Researcher: The target is a SocA family protein from a Chloroflexota bacterium, possibly just one domain of it.

Target sequence: MYRPQFNAEKFRGLLLYVADQARKNNDRYFGAVKLNKVLYYSDFIMFKRYGEPITGATYQKLREGPAPKQLLRQRRRLIKDGLAELKPTQVFNYVQRRLIPTTTNIDPEEWGFDGREVAVINEVLDELKDMTAADVSEMSHNEIGWINAKEGQTIPYETALLDPIYGDGSSELQMNPDDEP

Starting minibinder: MTKEERREYYREALKEVKKLKKEYKESGGKISKADLYEAVLKAVEEIAKRVEARAAKRRAARQ

In silico complex, binder last:
């Protein structure tokens, strides 16, 4: 199975760039769920189109959709380095922590992204911009890689080659649970 | 894998996945989506092994 090499610097840069763009776009729904899905779609679209992901992060099946395993450690590193902070945001009946860069105008080229990578990231941001976290989560539940994984299982990058990114892969592909009579 | 090996892998994976998707579409429902999924994962695993084996032979030939 293909195992991309993880680029921690690019991953941290992606966190900053995406959070900065969400701030500039006044995305009221941009919490951890939407952040994870932008990361997932950016890496998987890049792999689908060019055979290499952007960050090489490892994605797993969570209830809310695909999410990178490296997020907590890399986010903690950004906060420790003074490059970002977590700010509480009221979402419905609970408080959500949103990643906010400490500076404005994050330059993706400074973080090692090329034009193709930036174009893919911006395309994903544009696709998801008007969706709530619940909408994006539900859309991601219809990705073939998520449907066919078990909770916590790694979602292979090659699942992007099967068909659609942005959902509607049918729940009929979901062959488990292990509930049998 | 080197960058060259990953490119080789990706080209072969794309070709095989296109082939399997065509067989699925033409099956008239005899191949389920779940069967397609399993077939693709098996195929890309075998492709990765072949690419790595060829790369190892190339490295050995240069010794």

Modeller: All structures and outcomes here are a model's predictions, plausible but unconfirmed by measurement.

Researcher: What does R6F do, in the binder's first helix?

Modeller: It is predicted to bind far worse than the starting design, our baseline. Arginine packs against the target's Y2 and E52, forming a salt bridge with E52. Phenylalanine loses the bridge, though it adds contact with F47 and G51. A rigid, greasy ring may sit poorly beside that acidic loop.

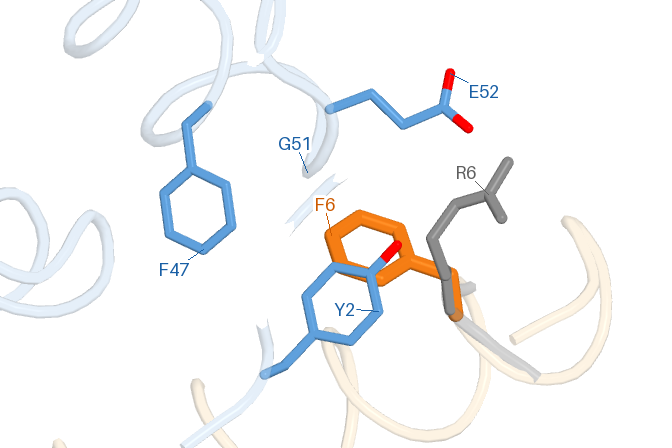
R6F near target Y2, F47, G51 and E52, with the old side chain gray, the new one orange and target residues blue. These views use one predicted model apiece and draw its polar contacts as dashes; only those that persist from model to model count as bonds in the text.

Researcher: And Y10V, one turn along?

Modeller: Expect a much weaker binder. Tyrosine hydrogen bonds to the backbone of target K48 and R49 and rests against Y50 and G51. Valine lacks both the reach and the hydroxyl, and the model cannot place this design reliably.

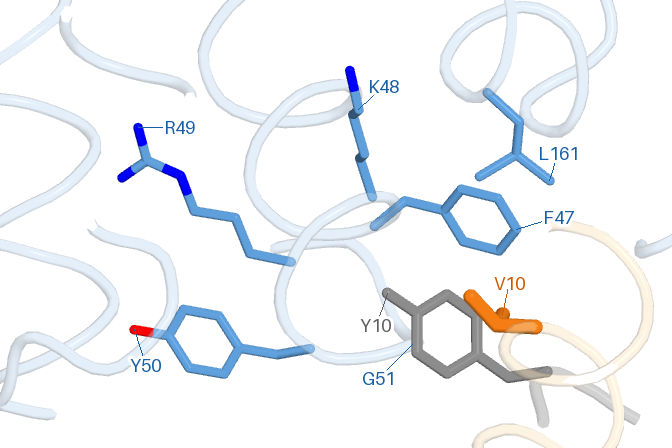
Y10V beside target F47 through G51 and L161.

Researcher: What about Y9I, Y37R and V44I together?

Modeller: That design is predicted to bind far worse. In the baseline, binder Y9 contacts target Y2 and hydrogen bonds to E158, while in the second helix Y37 lies against I144 and N148, and V44 against E158. The new binding arrangement is uncertain, and no mutation can be singled out.

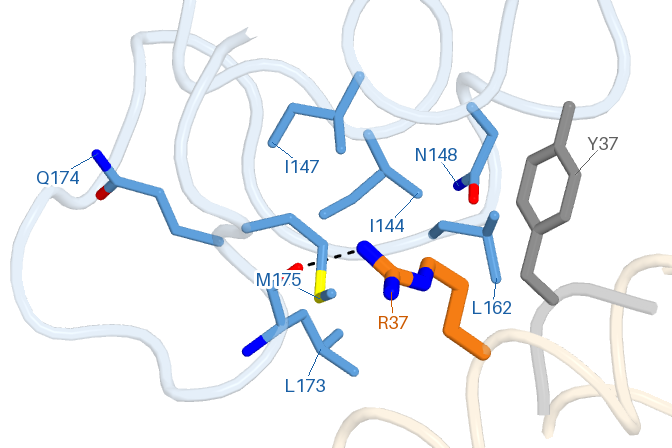
Y37R with target residues including I144, N148 and L162.

Researcher: How does V44A fare?

Modeller: Predicted binding is essentially unchanged. Alanine still meets target E158 and adds packing and a backbone hydrogen bond with M1, which binder Y9 now touches too. Valine's extra bulk seems dispensable, but the baseline stays.

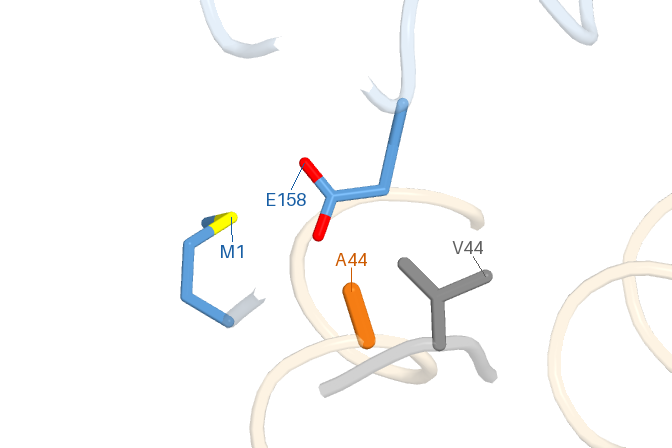
V44A with target M1 and E158.

Researcher: And A13F, in the first helix?

Modeller: It is expected to be a far weaker binder. Alanine only grazes target L161, and with phenylalanine no dependable bound structure emerges. There may be too little room for a ring.

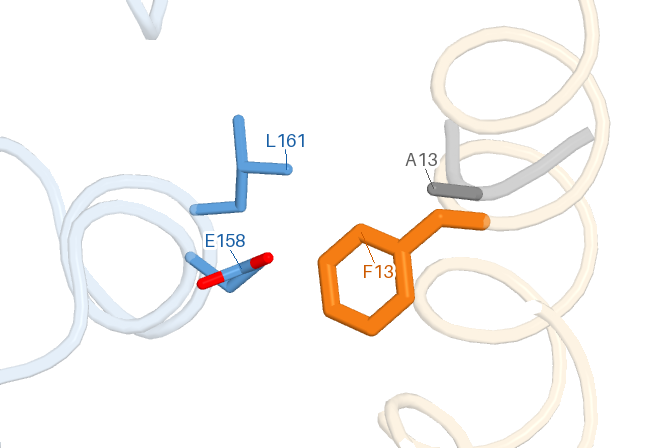
A13F near target E158 and L161.

Researcher: What happens with L36I, in the second helix?

Modeller: It is predicted to bind about as well as the baseline. Leucine leans on target L162, while isoleucine makes no consistent contact, so that packing probably contributes little. L36 stays.

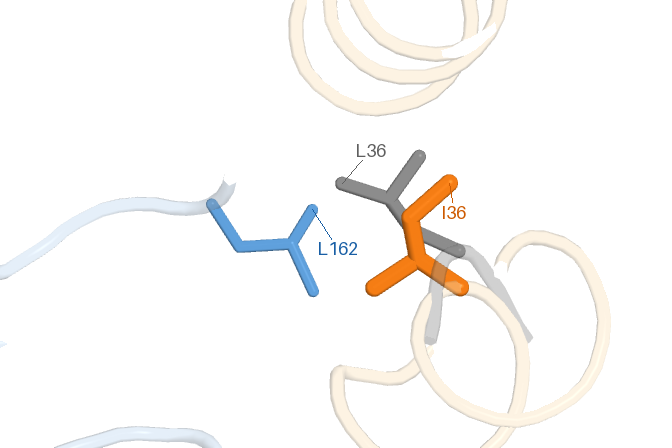
L36I beside target L162.

Researcher: And K33Q, a turn earlier?

Modeller: This design is predicted to bind better and becomes the baseline. Lysine merely brushes target S170, whereas glutamine packs against I144 and hydrogen bonds to N148. Its neutral amide can both donate and accept hydrogen bonds, which probably suits an asparagine partner.

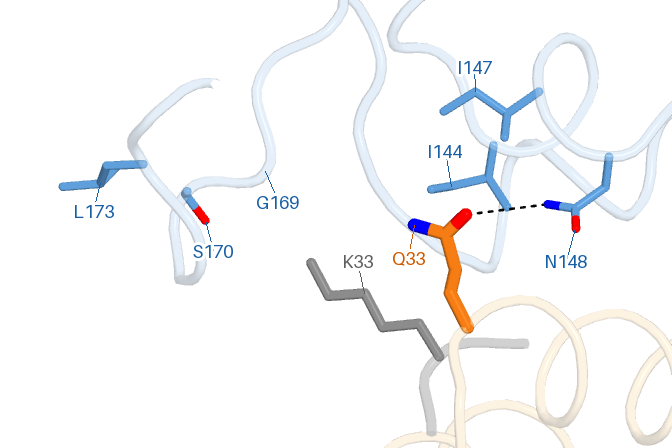
K33Q with target residues including I144, N148 and S170.

Researcher: What does Y9R do to this baseline?

Modeller: A weaker binder is expected. Arginine still touches target Y2 but loses the packing and hydrogen bond with E158, despite their opposite charges. Binder R6 also loses contact with Y2, and binder L41 with M1. Tyrosine's shape may matter more here than charge pairing.

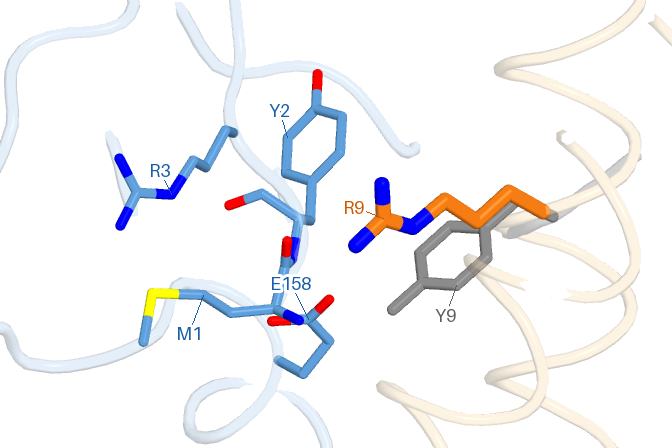
Y9R near target M1, Y2, R3 and E158.

Researcher: What about R6Q?

Modeller: Predicted binding holds steady, and the baseline keeps R6. Glutamine stays against target Y2 but gives up E52 entirely. The salt bridge therefore looks optional, suggesting that phenylalanine's trouble comes from the ring itself.

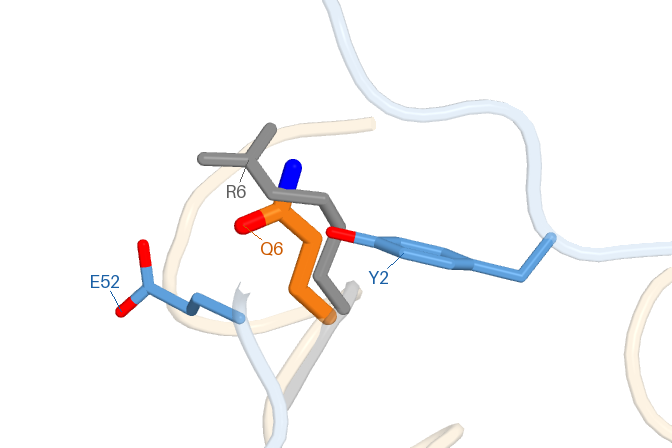
R6Q with target Y2 and E52.

Researcher: And Y10V, now with Q33 present?

Modeller: Again it is predicted to bind far worse. This time valine can be placed, against target F47 and G51, but the hydrogen bond to K48's backbone and the packing on Y50 are gone. Binder R6 also stops packing against E52, and binder L41 against P156.

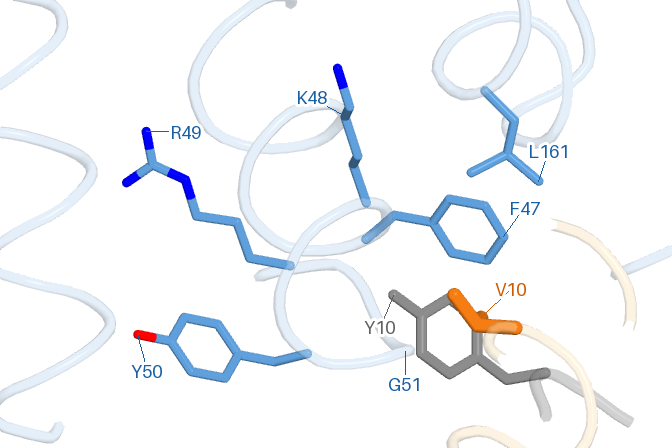
Y10V in the Q33 baseline, beside target F47 through G51 and L161.

Researcher: How about A34S, in the second helix?

Modeller: It is expected to be neither stronger nor weaker, so it is not kept. Both side chains only skim target N148, and the added hydroxyl finds no hydrogen bond on the target.

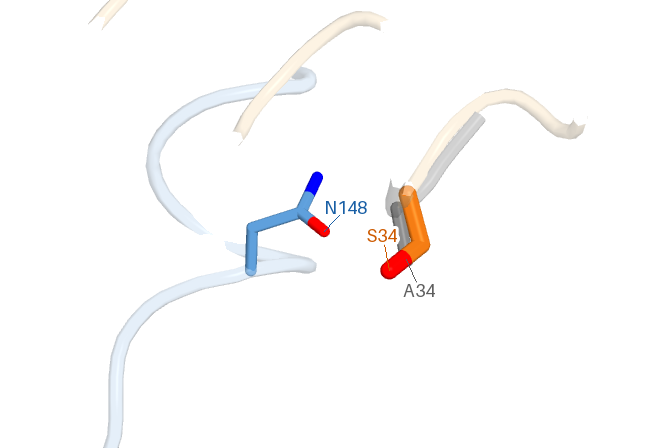
A34S next to target N148.

Researcher: What comes of combining Y9H, K21T and Y37G?

Modeller: They are predicted to bind much worse. Histidine keeps the hydrogen bond to target E158. Threonine, however, loses lysine's hydrogen bond to the L161 backbone and its salt bridge with D163, while glycine gives up the packing against N148 and T159. Binder Q33 loses its hydrogen bond too. New links from binder K25 to D163 and A34 to N148 apparently cannot compensate, though the blame cannot be divided among the mutations.

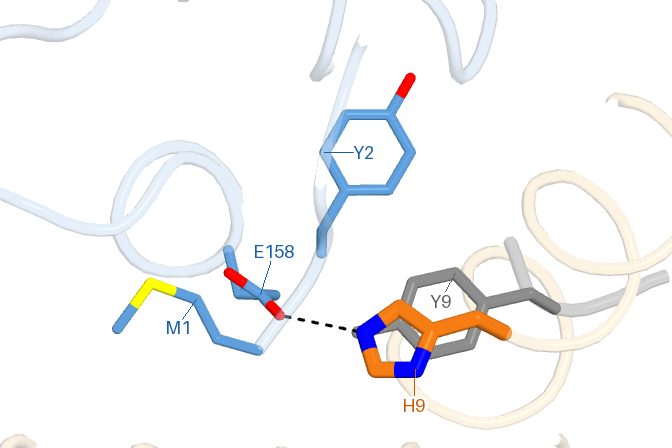
Y9H near target M1, Y2 and E158.

Researcher: And L14M, Y37L and V40I?

Modeller: A far weaker binder is expected. Originally binder L14 meets target L161, Y37 meets N148 and T159, and V40 meets L162. The replacements are all hydrophobic, yet the model finds no convincing way to dock the design. Shape may matter, but contacts cannot tell us where.

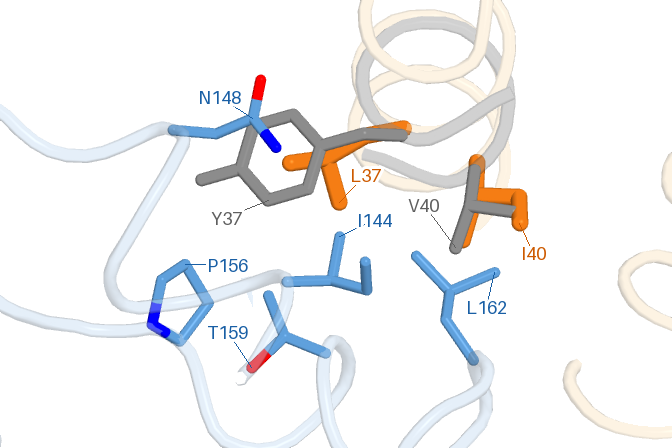
Y37L and V40I with target I144, N148, P156, T159 and L162.

Researcher: What about Y10K?

Modeller: It is predicted to bind far worse. Lysine keeps only the contact with target G51, losing Y50 and the hydrogen bond to K48's backbone. Length alone does not seem to replace a ring tipped with a hydroxyl.

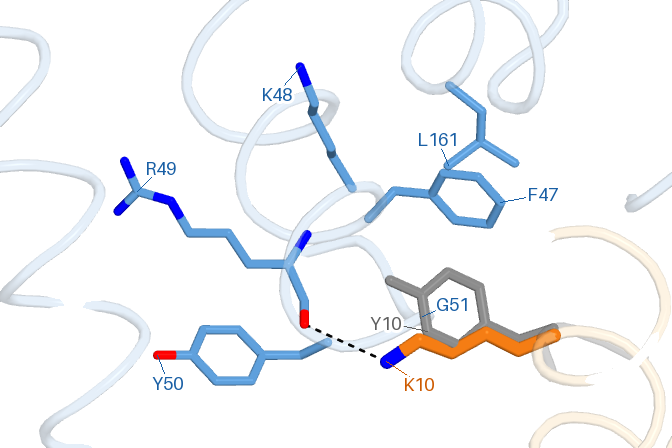
Y10K beside target F47 through G51 and L161.

Researcher: And Y10E with L14K and K25R?

Modeller: That combination is expected to be a weaker binder. Glutamate hydrogen bonds to the backbone of target G51 but loses Y50. Binder K14 still packs against L161 and takes over the bond to K48's backbone, which might soften the loss of tyrosine. Neither residue at binder position 25 engages the target steadily.

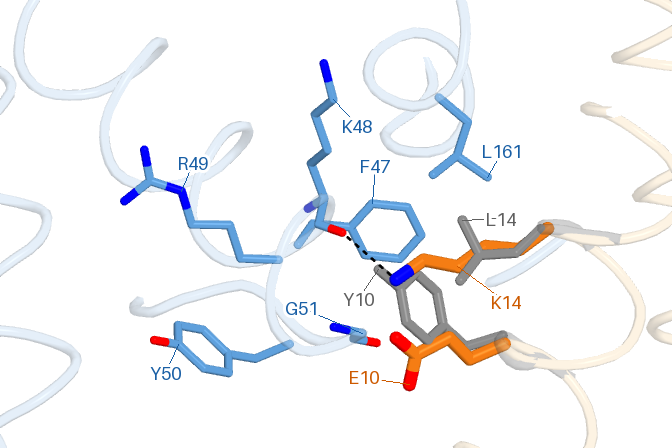
Y10E and L14K near target F47 through G51 and L161.

Researcher: What about A13V, K25R and A34K?

Modeller: This design is predicted to bind better, and all three mutations enter the baseline. Valine lightly touches target E158 and L161, where alanine has no steady contact. R25 still has no lasting partner, and K34 only grazes N148, as alanine does. Binder Y9 gains a hydrogen bond to the backbone of target Y2 but loses packing against E158, while binder K21 and L41 lose packing too. These shifts neither clearly explain the gain nor credit one mutation.

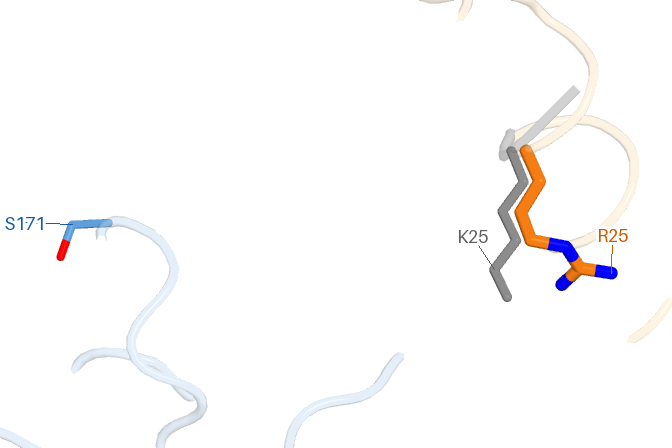
K25R with target S171.

Researcher: How does L14A compare?

Modeller: Predicted binding is about level, so L14 stays. Alanine hardly reaches target L161, but binder Y10 now packs there, and binder K21 and L36 settle against L162. Neighbours may be making up for the missing leucine.

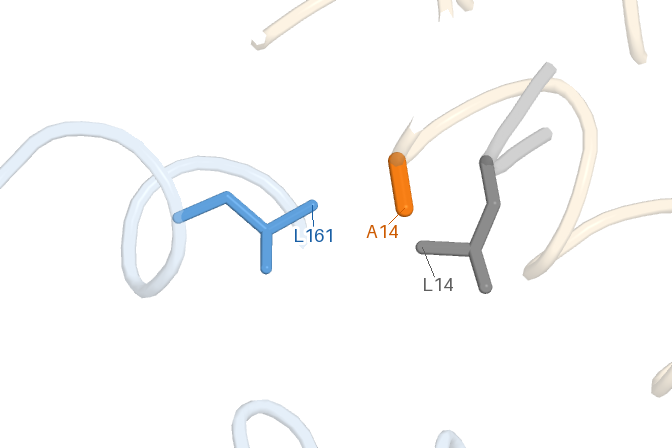
L14A beside target L161.

Researcher: And R6L, Y9H and V44N?

Modeller: The design is predicted to bind worse. Leucine retains packing against target Y2 and E52 without the salt bridge. Histidine loses tyrosine's hydrogen bonds to Y2 and E158, although asparagine forms its own with E158 and some packing is gained elsewhere. Since R6Q tolerates losing the bridge, position 9 is a plausible cause, but it is not isolated.

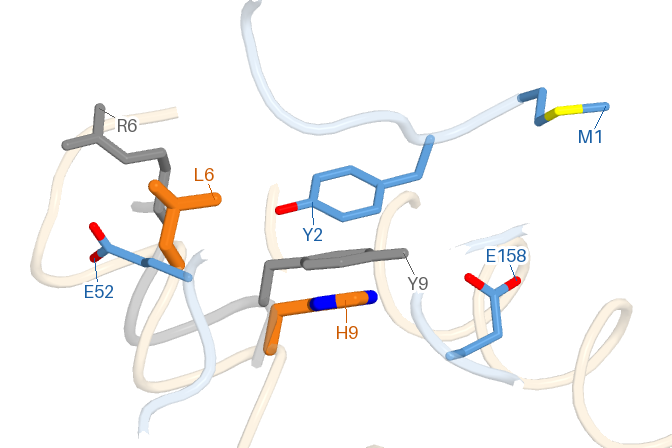
R6L and Y9H with target M1, Y2, E52 and E158.

Researcher: Which design is best overall?

Modeller: The one carrying A13V, K25R, K33Q and A34K. It is predicted to bind far better than the starting design, with a confidently modelled interface.

Final sequence: MTKEERREYYREVLKEVKKLKKEYRESGGKISQKDLYEAVLKAVEEIAKRVEARAAKRRAARQ

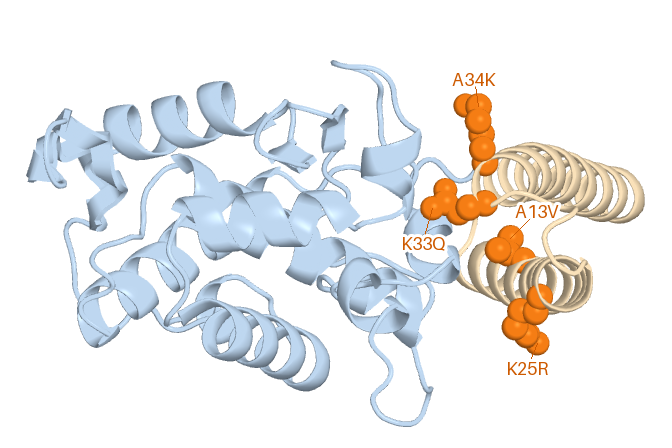
The final complex, with the target pale blue, the binder pale orange and side chains that differ from the start as orange spheres.

Researcher: So what does this target want from a binder?

Modeller: The predictions favor tyrosine at binder position 10, packing against target F47, Y50 and G51 and hydrogen bonding to K48's backbone. They also favor tyrosine at 9, linking target Y2 and E158, and glutamine at 33, against I144 and N148.

Around target L161 and L162, the best design places hydrophobic L14, V17 and V40, with K21 reaching the L161 backbone and D163. Binder Y37 covers N148, T159 and L162. Every design replacing it is predicted to bind far worse, though always with other mutations present.

There is latitude for glutamine at binder position 6, alanine at 14 or 44, serine at 34 and isoleucine at 36. The predictions argue against phenylalanine at 6 or 13, arginine at 9, and giving up the tyrosine at 10.